The target was an OsmC-like protein from Bacteroidota. Its site consisted of an exposed strand edge, the neighboring strands and loops, and one face of a helix.

Target sequence: METFIETKYFGNNQSAIVSPLNTELLNADSEKFRPIDFLIGGYGSCMMNVMDKIAGESGFSLSEARTEISYEPLPDMSRLDQINITCYIYKEDYSDEQKQVLETAATKMCPVGNSLNPEIERTYHFIYGK

The starting design was a 72-residue minibinder: NKPDPNIPPDERARAAARAKALVRKRVPGVLEIESVILQREGEGHFRAYVVFYWDADGKRERSHLAVYIRIN

Folding the sequences together gives this model.
Amino acid sequence: METFIETKYFGNNQSAIVSPLNTELLNADSEKFRPIDFLIGGYGSCMMNVMDKIAGESGFSLSEARTEISYEPLPDMSRLDQINITCYIYKEDYSDEQKQVLETAATKMCPVGNSLNPEIERTYHFIYGK
Amino acid sequence: NKPDPNIPPDERARAAARAKALVRKRVPGVLEIESVILQREGEGHFRAYVVFYWDADGKRERSHLAVYIRIN
Repeated sequence: METFIETKYFGNNQSAIVSPLNTELLNADSEKFRPIDFLIGGYGSCMMNVMDKIAGESGFSLSEARTEISYEPLPDMSRLDQINITCYIYKEDYSDEQKQVLETAATKMCPVGNSLNPEIERTYHFIYGK
Repeated sequence: NKPDPNIPPDERARAAARAKALVRKRVPGVLEIESVILQREGEGHFRAYVVFYWDADGKRERSHLAVYIRIN
């Protein structure tokens, strides 16, 4: 069974997103956010979900965490050229092996990140204890 | 983060230089780069694990970045 995301355009750079998993409109207008912000937000969310999933398979879990993600477009604005991720992870005392599990999951196993143009350069900075 | 032994020397030099450039651009106050470990990800694409020291609020701290880069 297929699921889909509906986006309605109302003119004047205003749109709304409807999900089959949520009966309420997610307001998607340009005064409060840009379309790229949804892409970047999905990247951060997917990355942390995958980190926690893979941690669980290794017998531990991802603590409270957050990402700050910035980007640079190509000069002609046709696509992103660089994406810079900082991932703040509250728990400081993961072992080196646990950090490797989390960081490998984040950098190699995120479906959203893996679906973006491979020409986009990426930097990942993982900061533990903040 | 095991080094890839089969990277041609010219590509290794260019990928390492690009990875260091991105670290210096991204991280304010980089003091020195300790190491760069490269893995080939595909045609002209590399993953680098870069260990460095930086000035974090007046304190010398060791940190790292995972970097995905391309070279021409």

All structures were computer models, and the effects on binding were predicted from them rather than measured.

At the start, the binder's third strand paired with the target's strand edge, through backbone hydrogen bonds from Ala66 to target Tyr124 and from Tyr68 to target Arg122. The binder's first helix and second strand added side-chain contacts. Each step was made from the best design so far and compared with it.

Step 1, N1P, left predicted binding essentially unchanged. Asn1, in the binder's opening loop, had hydrogen-bonded to target Gln100, which proline only grazed. The bond from binder Lys25 to target Gln82 also disappeared, so neither seemed important. The edit was not kept.

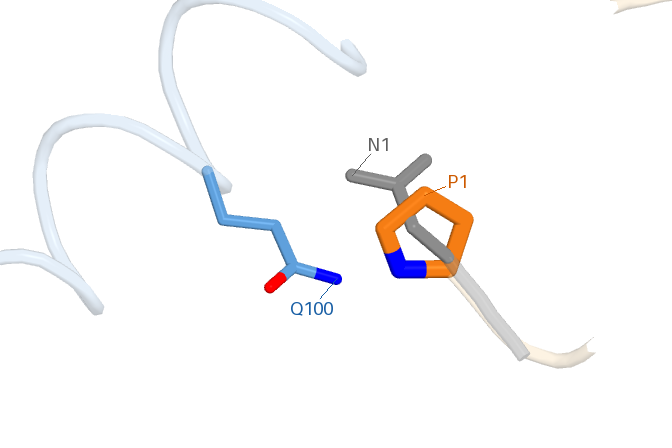
N1P beside target Gln100, with the old side chain in gray, the new one in orange and the target's residues in blue. The close-ups each come from a single predicted structure, whose polar contacts are dashed; the text goes by what most predictions agree on, which may be fewer bonds.

Step 2 made K25T in the first helix, with no appreciable effect on predicted affinity. Lysine had formed a salt bridge with target Glu72 and a hydrogen bond with Gln82. Threonine found no lasting partner, while binder Ile69 settled against target Glu121. The lysine's contacts appeared dispensable here, but the starting design stayed in place.

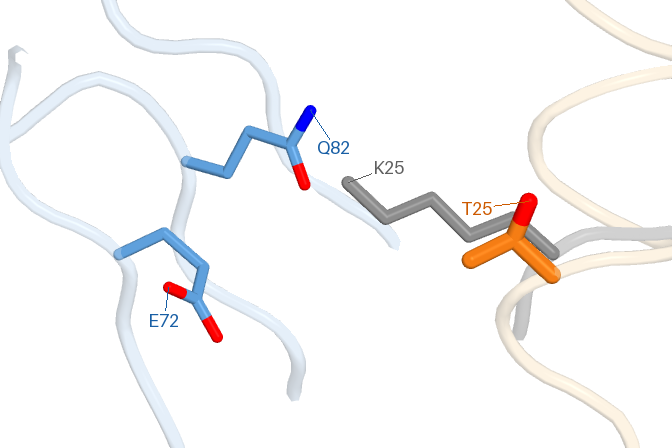
K25T with target Glu72 and Gln82.

Step 3 combined R18E and H64F, and predicted affinity fell sharply. Arg18 in the first helix had made a salt bridge with target Glu121, and His64 in the third strand a hydrogen bond with target Glu103. The variant could not be placed reliably. Charge repulsion at one glutamate and a lost polar partner at the other were both plausible causes.

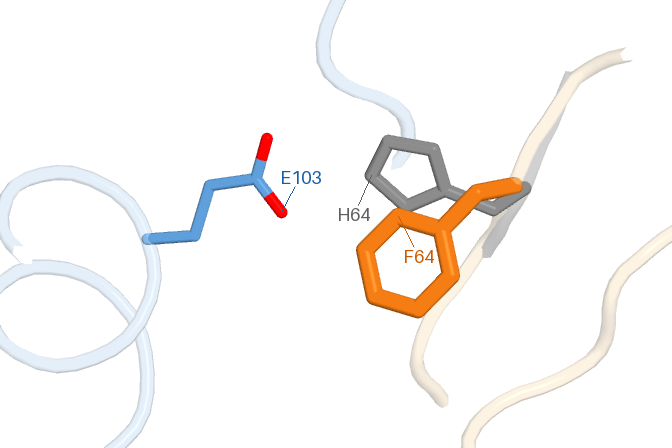
H64F near target Glu103, with the variant laid onto the earlier design's pose.

With L22E and Y68R in step 4, predicted binding was greatly reduced. Leu22 in the helix had rested on target Glu121 and Thr123. Binder Tyr68 had lain against target Thr107, Arg122 and Tyr124 and hydrogen-bonded to the Thr107 backbone. No dependable arrangement emerged, perhaps because each edit put a charge near a like charge on the target.

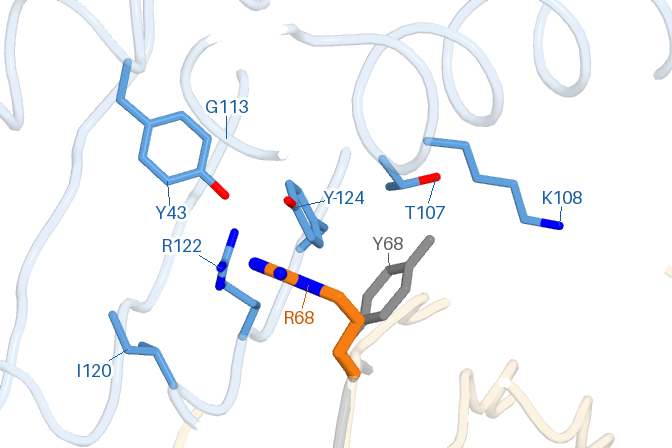
Y68R superimposed on the earlier pose, among target Tyr43, Thr107, Lys108, Gly113, Ile120, Arg122 and Tyr124.

Step 5, N1R with R70E, was expected to hurt badly. Arg70 in the third strand had formed salt bridges with target Asp81 and Glu119, an acidic patch likely to repel glutamate. That seemed a likelier cause than losing Asn1, but the edits were not separated and the variant's position on the target was uncertain.

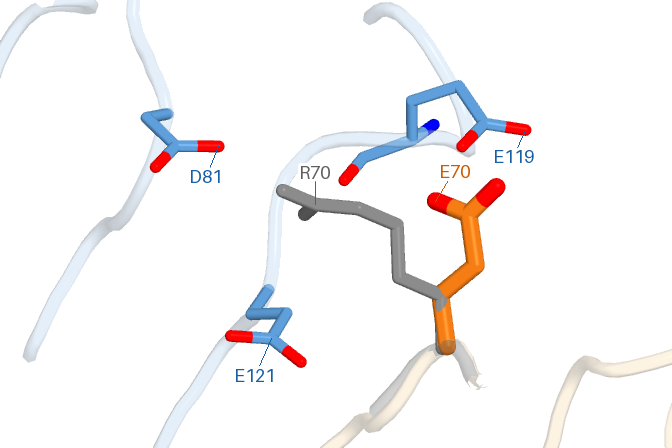
R70E overlaid on the earlier pose, with target Asp81, Glu119 and Glu121.

Step 6 paired R18S with K25Q, and predicted affinity fell steeply. Both helix positions lost the positive charges that had met target Glu121 and Glu72, and modelling gave no trustworthy complex. Since K25T had been tolerated, suspicion fell on the loss of Arg18, although glutamine or the combination could have contributed. The starting design remained the best design so far.

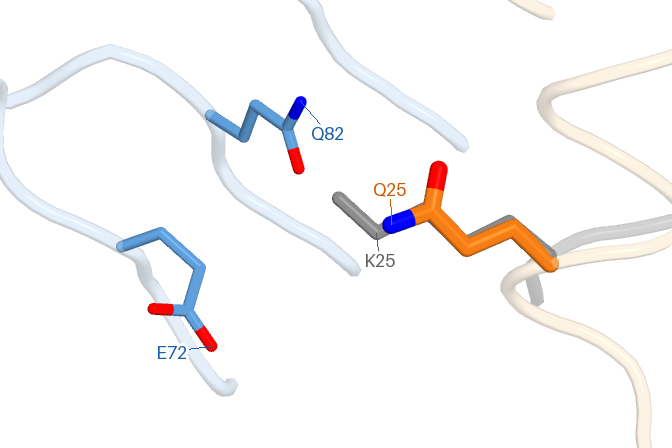
K25Q with target Glu72 and Gln82.

In step 7, A66Y greatly improved predicted binding. Alanine in the third strand had reached only target Tyr124. Tyrosine preserved that backbone pairing, fitted against target Glu103, Thr107, Tyr124 and Phe126, and hydrogen-bonded to Glu103. Its ring apparently filled space between the target's helix and strand, outweighing the packing that binder His64 lost with Glu103. The edit was carried forward.

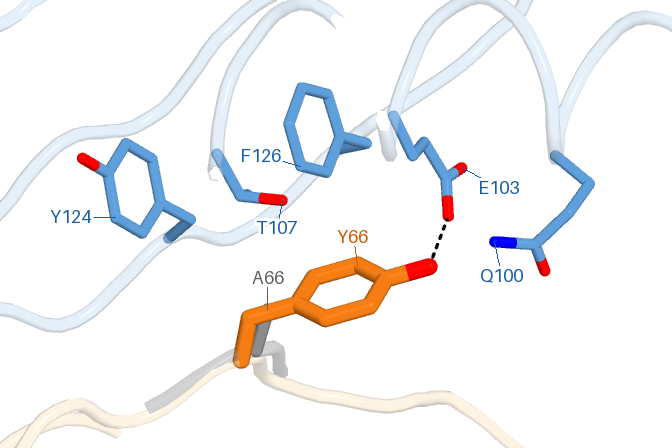
A66Y among target Gln100, Glu103, Thr107, Tyr124 and Phe126.

Step 8 introduced Y66F and I69V, which reduced predicted binding. Phenylalanine had the same packing partners as tyrosine but no hydroxyl to bond with target Glu103. Further along the strand, either residue at binder position 69 only brushed target Glu121. The missing hydrogen bond was the likelier explanation, though this pair alone could not establish it.

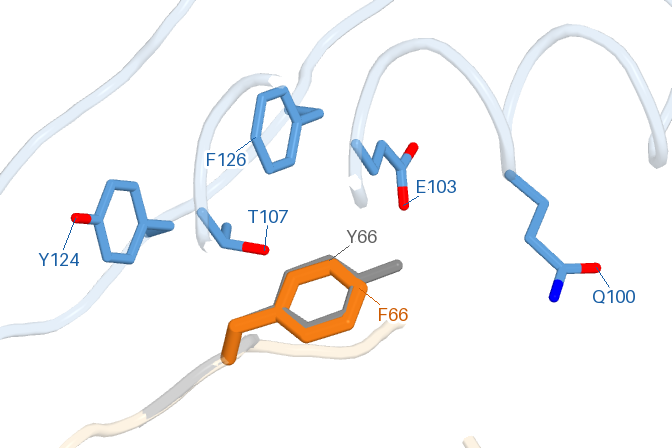
Y66F with target Gln100, Glu103, Thr107, Tyr124 and Phe126.

After Y66S in step 9, predicted affinity fell a long way. Serine retained the backbone pairing and contact with target Tyr124, but did not reach Glu103, Thr107 or Phe126. A hydroxyl without the ring seemed of little use here, and binder Tyr66 stayed.

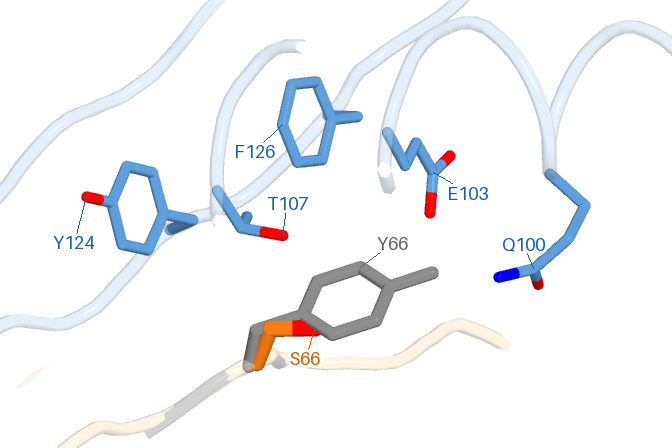
Y66S with target Gln100, Glu103, Thr107, Tyr124 and Phe126.

Step 10, H64N and L65Q in the third strand, was expected to hurt. Asparagine lost histidine's hydrogen bond to target Glu103. Leucine had touched target Thr123 and His125, whereas glutamine lay against Tyr124 and His125. Binder Lys25 and Arg26 also lost hydrogen bonds, and new contacts elsewhere apparently did not compensate. Neither edit could be blamed alone, and both were dropped.

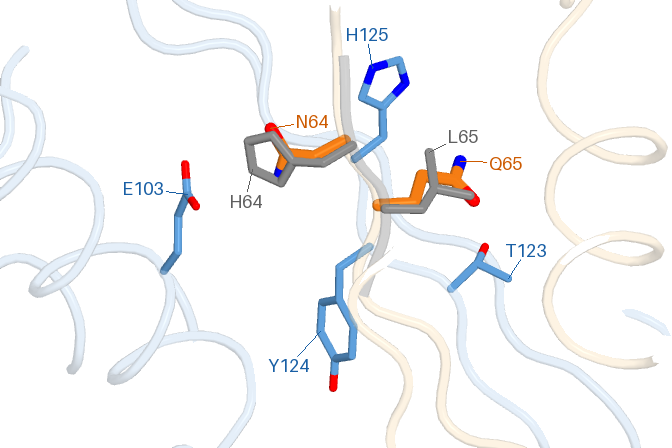
H64N and L65Q with target Glu103, Thr123, Tyr124 and His125.

Step 11 brought R26H and H45R, and predicted affinity rose. In the helix, His26 traded arginine's hydrogen bonds to target Ile85, Thr86 and Thr123 for one to Gln82, while resting against Asn84 and Thr123. In the second strand, Arg45 replaced histidine's hydrogen bonds to target Pro118 and Glu119 with packing against both and a salt bridge to Glu119. Binder Arg70 lost its own bridge to that glutamate. The compact ring, the added charge near an acidic loop, or both may have helped, and the pair was carried forward.

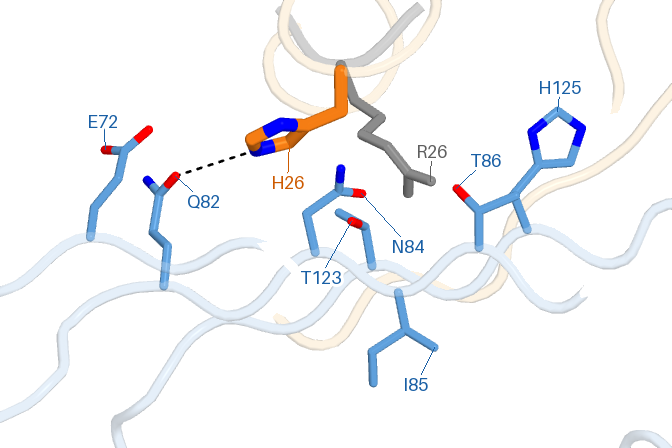
R26H among target Glu72, Gln82, Asn84, Ile85, Thr86, Thr123 and His125.

K25Y and W54L, in step 12, reduced predicted binding. Tyr25 offered target Glu72 a hydrogen bond in place of a salt bridge and did not bond to Gln82. In the second strand, Leu54 lost the contact that tryptophan had made with target His125. Given the tolerance for K25T, losing the broad tryptophan ring was a reasonable but unproven cause.

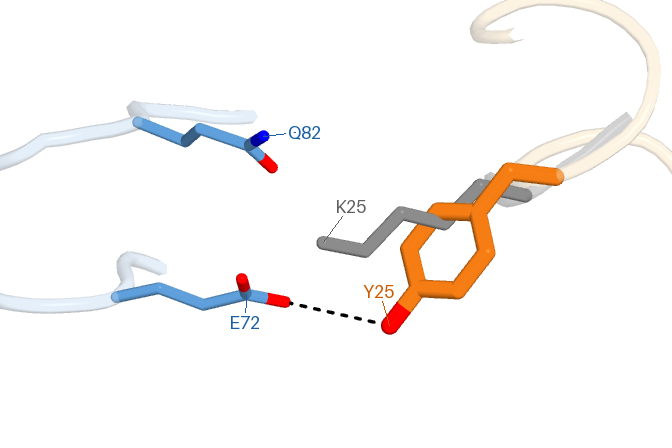
K25Y with target Glu72 and Gln82.

Step 13 tested I69V alone, and predicted affinity stayed about level. Valine, like isoleucine, scarcely met target Glu121, and binder His26 lost its packing with target Thr123 at no evident cost. This pointed more firmly to Y66F as the problem in step 8. The step 11 variant remained the best design so far.

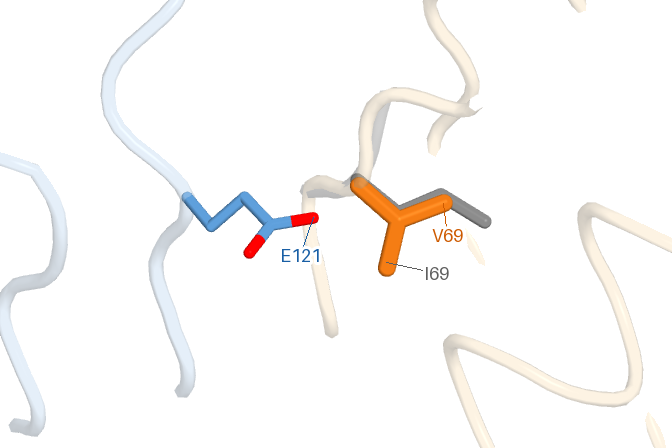
I69V beside target Glu121.

Step 14 joined H26E to I69W and was expected to hurt severely. Glu26 bonded to target Asn84 but lost histidine's contacts with Gln82 and Thr123. Trp69 leaned on target Glu121, while binder Arg45 lost its salt bridge to target Glu119. An extra acid near an acidic surface, or bulk that shifted the interface, could have been responsible.

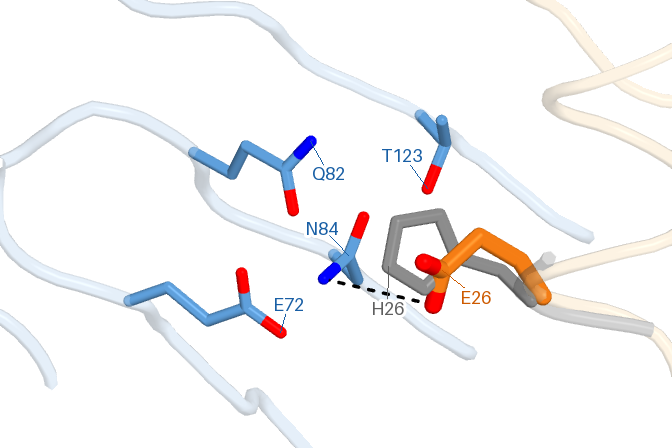
H26E with target Glu72, Gln82, Asn84 and Thr123.

When step 15 placed R47V and W54Y in the second strand, predicted affinity fell. Arg47 had hydrogen-bonded to target Thr107 and lain along Lys108 despite their like charges. Valine removed that possible repulsion but hardly reached the target, and Tyr54 only skimmed target His125. The lost contacts seemed to outweigh a new salt bridge from binder Glu41 to target Lys108, and neither edit was kept.

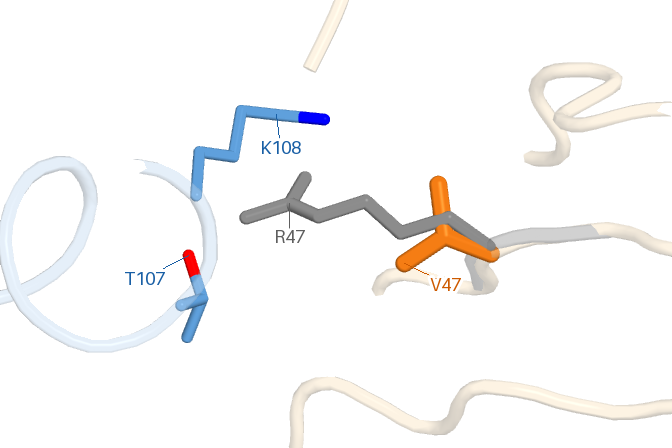
R47V with target Thr107 and Lys108.

In step 16, H26L and V67T together reduced predicted binding. Leu26 still rested on target Asn84 and Thr123 but could not hydrogen-bond to Gln82. In the third strand, Thr67 kept valine's contact with target Thr123 and added hydrogen bonds to it and to the Arg122 backbone. Binder Leu22 and Arg45 lost packing while other residues gained some, so the contacts gave no clear explanation.

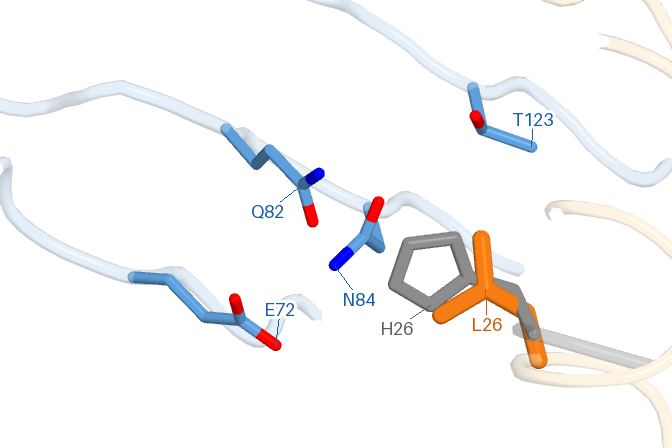
H26L with target Glu72, Gln82, Asn84 and Thr123.

Step 17 made L65A and I69V, and predicted binding improved. Ala65 gave up leucine's packing against target Thr123 and His125, but binder Val27 and Phe52 now met His125, and binder Arg70 regained its salt bridge to target Glu119. Val69 remained at the margin. Because I69V alone had been neutral in the same design, the gain probably came from L65A, whose small side chain may have let its neighbors approach. Both edits were kept.

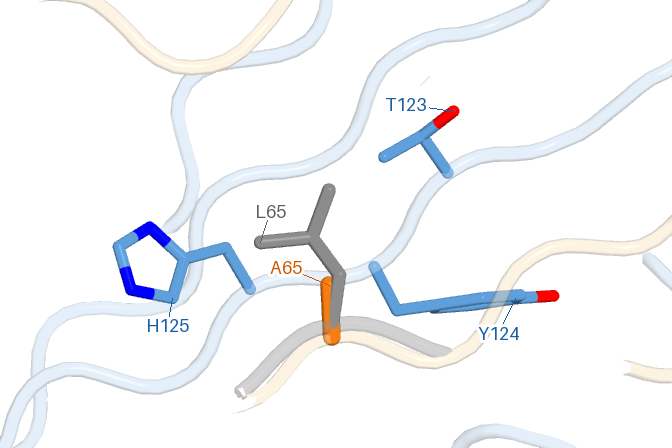
L65A with target Thr123, Tyr124 and His125.

The step 17 design was the best overall, carrying R26H, H45R, L65A, A66Y and I69V, with predicted binding far better than at the start.

Final sequence: NKPDPNIPPDERARAAARAKALVRKHVPGVLEIESVILQREGEGRFRAYVVFYWDADGKRERSHAYVYVRIN

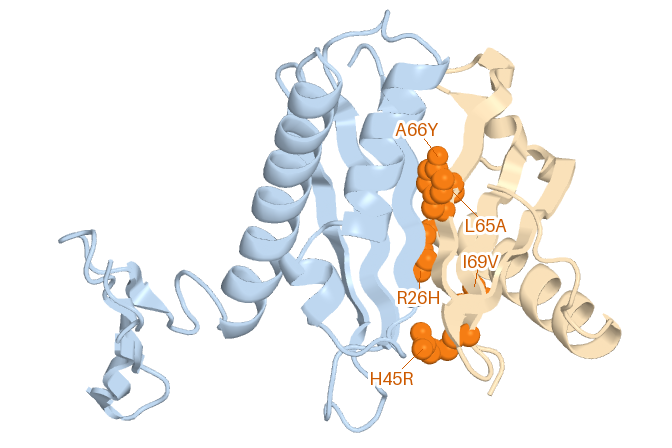
The whole final complex, with the target in pale blue, the binder in pale orange and the side chains that differ from the start as orange spheres.

The predictions favored a binder strand paired with target Arg122 and Tyr124, with tyrosines at binder positions 66 and 68. The clearest preference was for Tyr66, whose ring lay between the target's helix and strand and whose hydroxyl reached target Glu103. They also favored a small residue at binder position 65, with Val27, Phe52 and Trp54 gathered around target His125. Evidence from paired edits supported arginines at binder positions 18, 45 and 70 facing target Asp81, Glu119 and Glu121, and hydrogen bonds from binder His26, Arg47 and His64 to target Gln82, Thr107 and Glu103, respectively.

Binder positions 1, 25 and 69 each tolerated the edit tried there alone. The predictions disfavored small side chains at 66 and, on the less certain evidence of pairs, acids at 18, 22, 26 or 70, arginine at 68, tryptophan at 69, and smaller replacements for Arg47 or Trp54.